# Fitting a helical minibinder to a CheR-type methyltransferase domain

How can a small protein cover an exposed hydrophobic surface while satisfying the charges around it? That is the problem posed by this site on a CheR-type methyltransferase domain-containing protein from the Terrabacteria group, where a helix displays nonpolar side chains among polar neighbours and an acidic loop lies nearby. All structures and binding outcomes here come from computation, not experiment.

Target: MKIYSYPITINNSLYNTAHSRNSVSFGTTYRNYINEKGEEFNTNSWLFRDDLDWKRLVKYENNHFKNLNRVNVIVLASSDGSEEYSKVMSLSENLPEQDAEKFFPIKGYDIDYEMTRASNSGLLNTSLHDRMLLQIYCDDYEKYFKETQEKLIIKGDTPLQKQKTLKATNFIKDKVRFERADMYNVLNKLDDNSNTILMCRNVLGYFEDDKIEKFIKIVSNKLKQESLFIIGEHDTKCSFISRYLNENGFAKVMEHVYKRI

Starting binder, 88 residues: MDVDKKVKKVSEAKSAKEILDIVEEMFEEAGALNDKKREVLEEIRKQSEDDILETLQMILESILNRFKDDDSELVKFVRRILRFLRRL

Structure prediction before any mutation:
């Protein structure tokens, strides 16, 4: 389960502020999910989600890790893989090939079996907005995705927009890995001797405060100094999350991006 | 191309489809279109008037996000049209 963009499970006021700024949904609703409190929300994902400055981010990361041969890139709550694909494309479009290679493969994890099956299929359902973003962020998006007659059916999917299925090329497929896993198990098994870019975007804002606190402490303990933790706009707008990150050994280096100090 | 003239045409447009046509003209004149981009613009054109405007605003915001340090005439046009669309 990746994105809880509607409805908000923690704070209706926070949800309304974050969501109502732009009433048109860019993503598609893939699944409705009811949490332990009986609250409804959905997984929602799209390419180049613009609550990150993708170009600035990958240039920062390249400079920040310039003396390393390998950086471990992990995406939690990866859903259909849109975020991992966006990261590959951002790195490939904005860095020399030899500089980008140290970030691959990007490893995505999701507890949802249906979403993990979808991401592993090498097929991606795209909205019109996804395809526009491909054109904007990529000089030639056919390097990464091609048209196909294949169909991707995601059980329980309730798409908000008409979709067109694209097929990942071998170039981009070879640079991602997708696995079904509980995010806490992923964190527990992190190699704390390696520099990591950990992305967990638009997830924490839906948790109860005590669960957020616990998650942040685990991340703080597992991430090596100079590693990065990247959150989403929904998480950033929750002042508790940003404050607790600052109190637990993180410093903000750009919007939504925190460095383990 | 004269950005002021194109912006004036947008401000005088009587439909979202007309605004889209003017934006497309500017991109064509700037050499920023290919066949795949034209296909996307055609899909946008098939939406309702309100959806065209909302989609166009989102596209222009994304262009600025990628090209915010660019001072080309096209990026100047995009900034001004986006300002206009946000006031609608």
């Amino acid at each position: 389960m990746k994105i809880y963009s509607y409805p908000i499970t923690i704070n209706n006021s926070l949800y309304n502020t974050a969501h109502s700024r732009n009433s048109v949904s860019f993503g598609t609703t893939y699944r409705n999910y009811i949490n332990e409190k009986g609250e409804e929300f959905n997984t929602n994902s799209w390419l180049f989600r613009d609550d990150l400055d993708w170009k600035r981010l990958v240039k920062y990361e390249n400079n920040h890790f310039k003396n390393l041969n390998r950086v471990n890139v992990i995406v939690l709550a990866s859903s259909d893989g849109s975020e991992e694909y966006s990261k590959v494309m951002s790195l490939s479009e904005n860095l020399p090939e030899q500089d980008a290679e140290k970030f691959f493969p990007i490893k995505g994890y999701d507890i949802d079996y249906e979403m993990t099956r979808a991401s592993n299929s090498g097929l991606l359902n795209t909205s019109l907005h996804d395809r526009m973003l491909l054109q904007i962020y990529c000089d030639d998006y056919e390097k990464y995705f091609k048209e196909t007659q294949e169909k991707l059916i995601i059980k329980g999917d309730t798409p908000l927009q008409k979709q067109k299925t694209l097929k990942a090329t071998n170039f981009i497929k070879d640079k991602v890995r997708f696995e079904r896993a509980d995010m806490y198990n992923v964190l527990n098994k992190l190699d704390d001797n390696s520099n990591t870019i950990l992305m967990c975007r638009n997830v924490l804002g839906y948790f109860e405060d005590d669960k957020i606190e616990k998650f942040i402490k685990i991340v703080s303990n597992k991430l090596k100094q100079e590693s990065l933790f990247i959150i989403g706009e929904h998480d950033t707008k929750c002042s508790f999350i940003s404050r607790y990150l600052n109190e637990n050994g993180f410093a903000k280096v750009m919007e939504h991006v925190y460095k383990r100090i | 191309m004269d950005v002021d003239k194109k912006v004036k045409k947008v401000s005088e447009a009587k439909s979202a489809k007309e605004i889209l046509d003017i934006v497309e003209e500017m991109f064509e004149e700037a050499g920023a279109l290919n066949d795949k981009k034209r296909e996307v613009l055609e899909e946008i054109r098939k939406q309702s008037e309100d959806d065209i405007l909302e989609t166009l605003q989102m596209i222009l915001e994304s262009i600025l996000n990628r090209f915010k340090d660019d001072d080309s005439e096209l990026v100047k046009f995009v900034r001004r049209i986006l300002r206009f669309l946000r006031r609608l």

The binder's third and fourth helices lie against target Leu128, Met132 and Ile136. Around them, binder Glu43 pairs with target Arg131, Lys36 with target Glu142 and Glu147, and Lys68 with target Asp53. Each mutant is made from, and compared with, the best design so far, called the reference. All replacements are in the binder.

## Asn65→Phe

This mutant is predicted to bind more tightly than the starting design. Asn65, on the fourth helix, only grazes target Asp53 and Tyr137, whereas phenylalanine rests against Asp50, Leu52 and Asp53. The ring probably helps by covering the leucine and the nonpolar parts of its acidic neighbours. As the binder shifts, its Ser62 gains a hydrogen bond to target His129 and its Asp69 a salt bridge to target Arg56, although its Arg66 loses a hydrogen bond. The mutant becomes the reference.

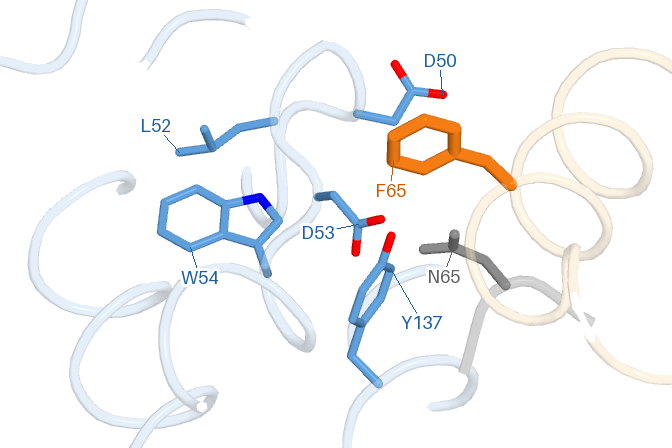
Asn65→Phe near target Asp50, Leu52 and Asp53, with the old side chain gray, the new one orange and target residues blue. Each close-up shows one of several predicted models, with close polar atoms joined by dashes; the text counts only contacts that most of the models share.

## Asn34→Phe + Phe65→Tyr + Leu85→Val

Predicted binding is far weaker, and no reliable bound structure emerges. In the reference, loop residue Asn34 brushes target Gln135, Phe65 covers the acidic loop, and Leu85 makes no lasting target contact. A tyrosine hydroxyl might fit poorly at 65, or the smaller valine might loosen the binder's fold, but the effects cannot be separated. The reference stands.

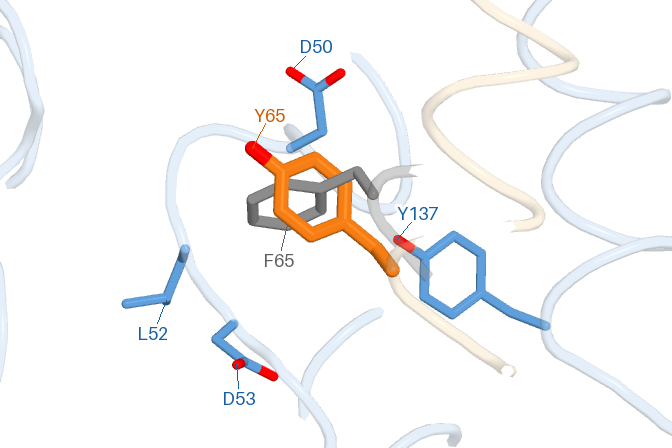
Phe65→Tyr beside target Asp50, Leu52, Asp53 and Tyr137.

## Ser15→Thr

Predicted binding is essentially unchanged. Neither serine nor threonine at this loop position holds a contact with the target, so the extra methyl group seems to have little to act on. Serine stays.

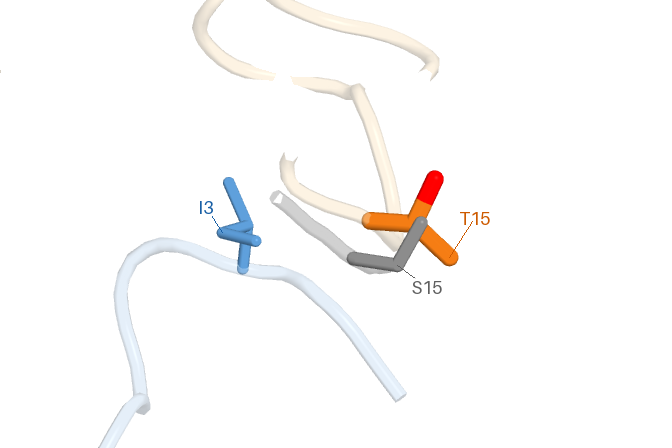
Ser15→Thr, shown with target Ile3.

## Ala13→Gly + Gln47→Ser

The pair is predicted to bind more weakly and is dropped. Both positions lie in loops. Residue 13 makes no steady target contact in either form, and serine at 47 gives up glutamine's light touch on target Leu128. So small a change in contacts explains little; added flexibility from glycine may contribute.

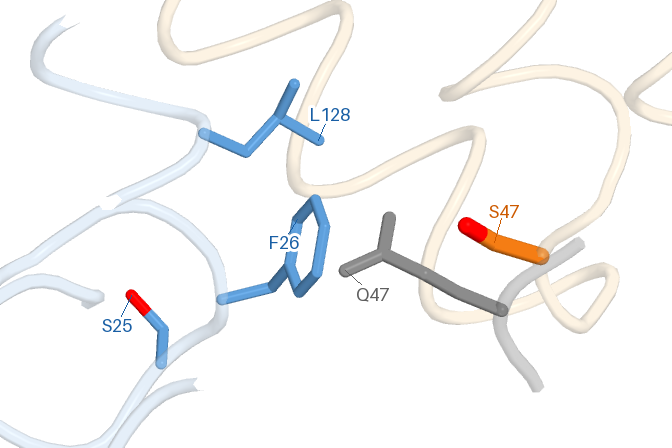
Gln47→Ser near target Ser25, Phe26 and Leu128.

## Thr55→Ser + Gln57→Glu

Weaker binding is predicted for this fourth-helix mutant. Thr55 skims target Leu128, while serine skims His129 and Met132 instead; residue 57 has no steady contact before or after. The binder moves, losing the hydrogen bonds from its Ser62 to target His129 and from its Lys36 backbone to target Gln135. Neither replacement is kept.

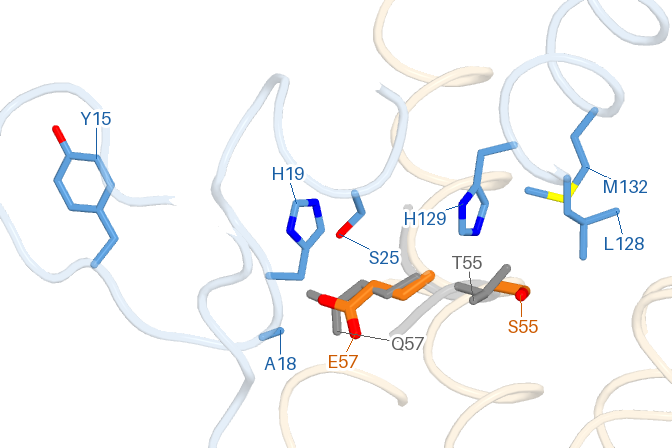
Thr55→Ser + Gln57→Glu, with target residues including Leu128, His129 and Met132.

## Lys37→Gln + Glu43→Asp + Phe65→Asn

This combination is predicted to bind far more weakly, with no dependable placement on the target. It removes the ring at 65 and alters two third-helix contacts: Lys37 on target Gln135, and Glu43 on target Leu128 and Arg131. Aspartate keeps the charge but may be too short to serve both partners. Because the starting design docks with Asn65, that reversal is unlikely to be the whole cause. The reference is retained.

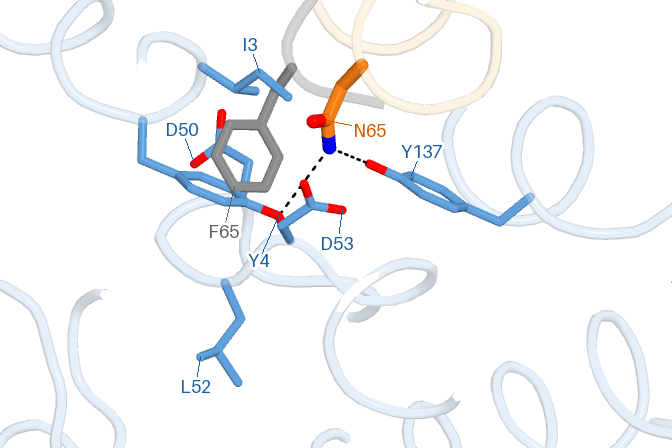
Phe65→Asn near target Asp50, Leu52, Asp53 and Tyr137.

## Thr55→Ser

On its own, this replacement is predicted to bind more weakly, so Gln57→Glu is not needed to explain the earlier decline. Threonine's faint contact with target Leu128 gives way to a faint one with Met132. Binder Ile44 and Met58 settle onto Met132, but the hydrogen bonds to target His129 and Gln135 disappear again. Threonine, which stays, may matter chiefly for how it seats the helix.

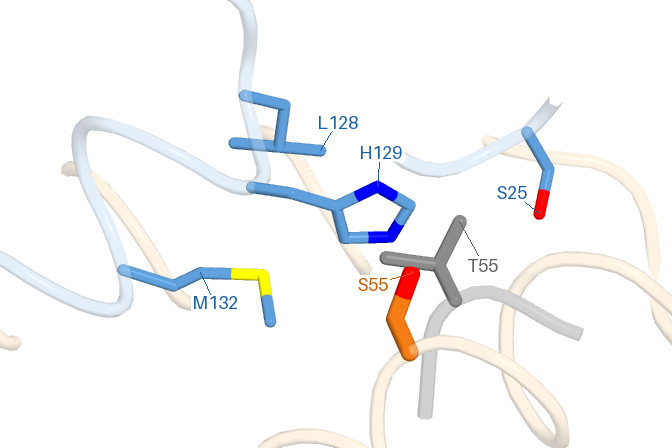
Thr55→Ser among target Ser25, Leu128, His129 and Met132.

## Ala13→Gly + Glu43→Ile

Predicted binding falls sharply, leaving no credible complex, and the mutant is discarded. Isoleucine could in principle lie against target Leu128, but it cannot replace glutamate's salt bridge to Arg131. Gly13 appeared earlier in a mutant that still docked, which points toward position 43 without isolating it.

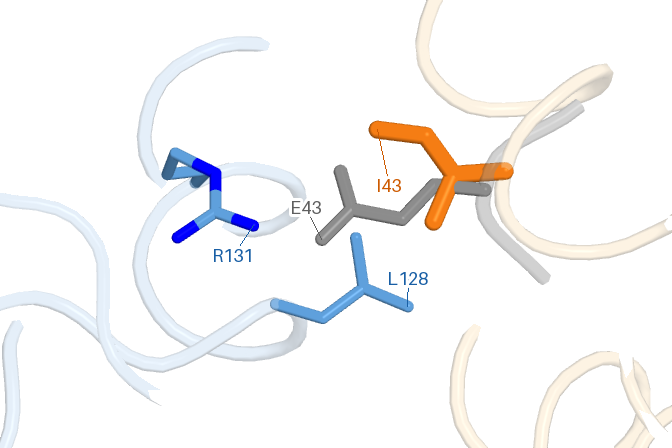
Glu43→Ile beside target Leu128 and Arg131.

## Lys36→His + Glu43→Thr

The mutant is predicted to bind far more weakly and cannot be placed with confidence. In the reference, Lys36 lies along target Tyr141 and pairs with Glu142, while Glu43 pairs with target Arg131. Histidine is shorter and mostly neutral, and threonine is uncharged, so the third helix probably loses both salt bridges. The original residues remain.

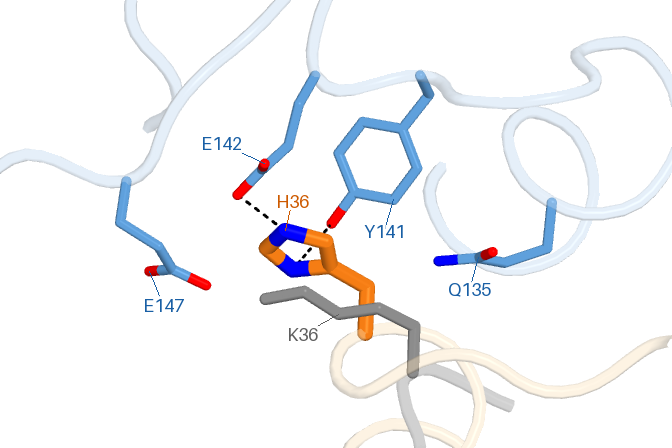
Lys36→His with target Gln135, Tyr141, Glu142 and Glu147.

## Ser11→Met + Met58→Gln

The prediction shows about the same binding as for the reference. Position 11, on the first helix, has no steady target contact either way. Met58 lies against target Ser25, Phe26 and His129, which glutamine only just reaches, suggesting that close packing here contributes little. The pair is not adopted.

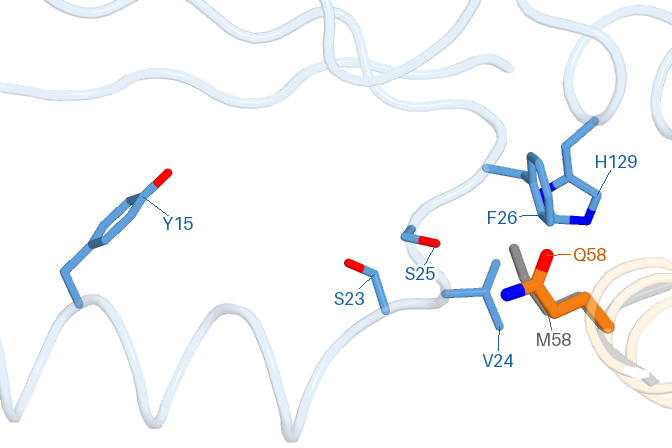
Met58→Gln near target Ser25, Phe26 and His129.

## Glu12→Ser + Thr55→Ile + Ile59→Val

Together these replacements are predicted to weaken binding. Residue 12 remains out of contact. Isoleucine at 55 now presses on target Met132, and valine at 59 keeps its predecessor's contact with that methionine. However, binder Ser62 loses its hydrogen bond to target His129, and binder Asp69 its salt bridge to target Arg56. The new packing may come at the cost of polar alignment. The reference is unchanged.

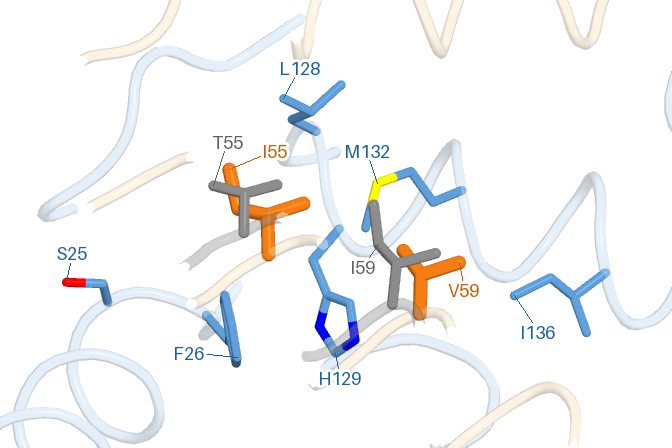
Thr55→Ile + Ile59→Val near target Leu128, His129, Met132 and Ile136.

## Lys37→Met + Val40→Ile + Lys68→Arg

Tighter binding is predicted for this mutant. Met37 lacks lysine's backbone hydrogen bond to target Gln135 but packs against both Gln135 and Met132. Ile40 keeps valine's contacts with target Leu128 and Met132 and extends to Arg131. In the loop, Arg68 preserves the salt bridge to target Asp53 and also meets Tyr15. Broader nonpolar coverage with the charge pair intact is a plausible explanation, though no single replacement can be credited. All three enter the new reference.

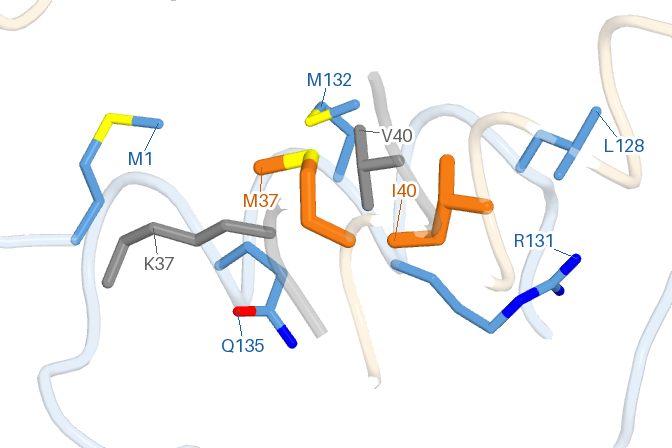
Val40→Ile + Lys37→Met against target Leu128, Arg131, Met132 and Gln135.

## Ile63→Gln

This single replacement is predicted to bind far more weakly, and no trustworthy complex forms. Ile63, on the fourth helix, packs against target Ile136. A polar amide there would probably shed water without finding a hydrogen-bond partner, and it might also disturb the binder's own core. Isoleucine stays.

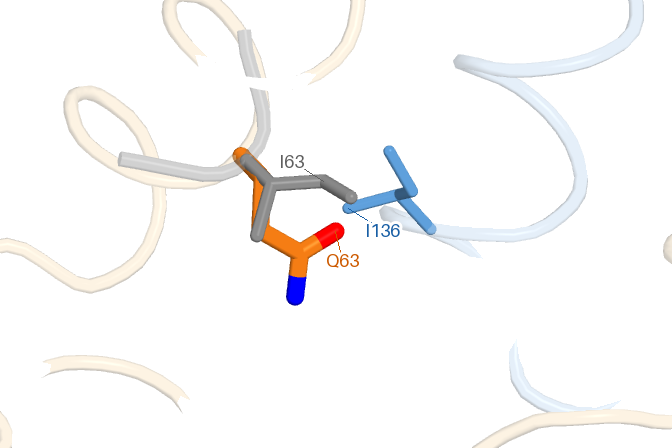
Ile63→Gln facing target Ile136.

## Leu41→Phe + Ile59→Phe

The double mutant is predicted to bind far more tightly. Where Ile59 contacts only target Met132, phenylalanine spans Met132 and Ile136, and binder Ile44 also comes onto Met132. A broad ring suits a surface of methionine and isoleucine, making position 59 the likelier source of the gain. Residue 41 has no steady target contact before or after, but could help through packing within the binder. Both are carried forward in the new reference.

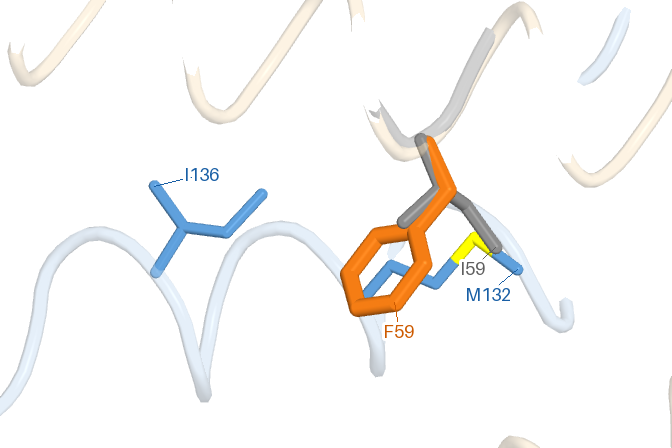
Ile59→Phe with target Met132 and Ile136, the old binder superimposed on the new pose.

## Met58→Ile

Predicted binding stays about level. Isoleucine keeps methionine's contacts with target Phe26 and His129 but loses the one with Met132. Like the earlier glutamine, it suggests a tolerant position. Methionine is retained.

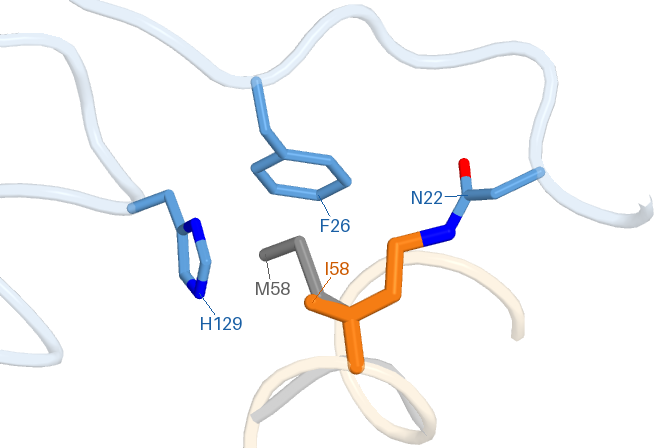
Met58→Ile near target Asn22, Phe26 and His129, the old binder superimposed on the new pose.

## The resulting design and its site

The best design carries Lys37→Met + Val40→Ile + Leu41→Phe + Ile59→Phe + Asn65→Phe + Lys68→Arg. It is predicted to bind far more tightly than the starting binder, through a confidently modelled interface.

Final binder: MDVDKKVKKVSEAKSAKEILDIVEEMFEEAGALNDKMREIFEEIRKQSEDDILETLQMFLESILFRFRDDDSELVKFVRRILRFLRRL

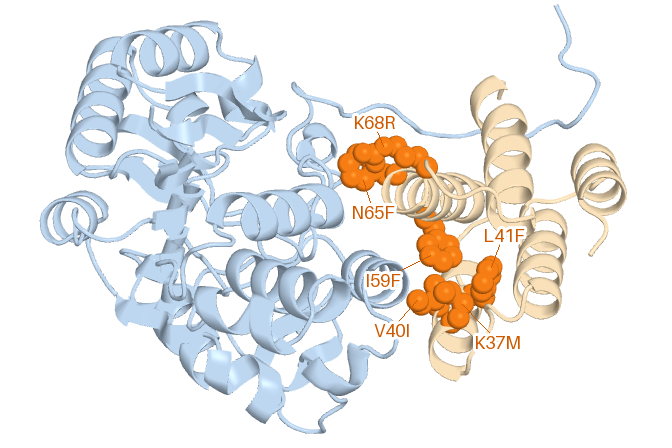
The final complex, with the target pale blue, the binder pale orange and the side chains that differ from the start as orange spheres.

The predictions favor broad hydrophobic coverage of target Leu128, Met132 and Ile136, supplied by binder Ile40, Ile44, Phe59 and Ile63, with Met37 alongside on target Gln135. They also favor phenylalanine at 65, over target Leu52 and its neighbouring aspartates.

Around this centre, the favored designs keep long, complementary charged side chains: binder Lys36 for target Glu142 and Glu147, Glu43 for target Arg131, and lysine or arginine at 68 for target Asp53. Binder Ser62 supplies a hydrogen bond to target His129, while position 58 accepts some variety.

The predictions disfavor a polar amide at 63 and shrinking Thr55 to serine. They also argue against shortening or neutralizing Glu43: every mutant altered there loses its bound pose, although each carries other replacements too.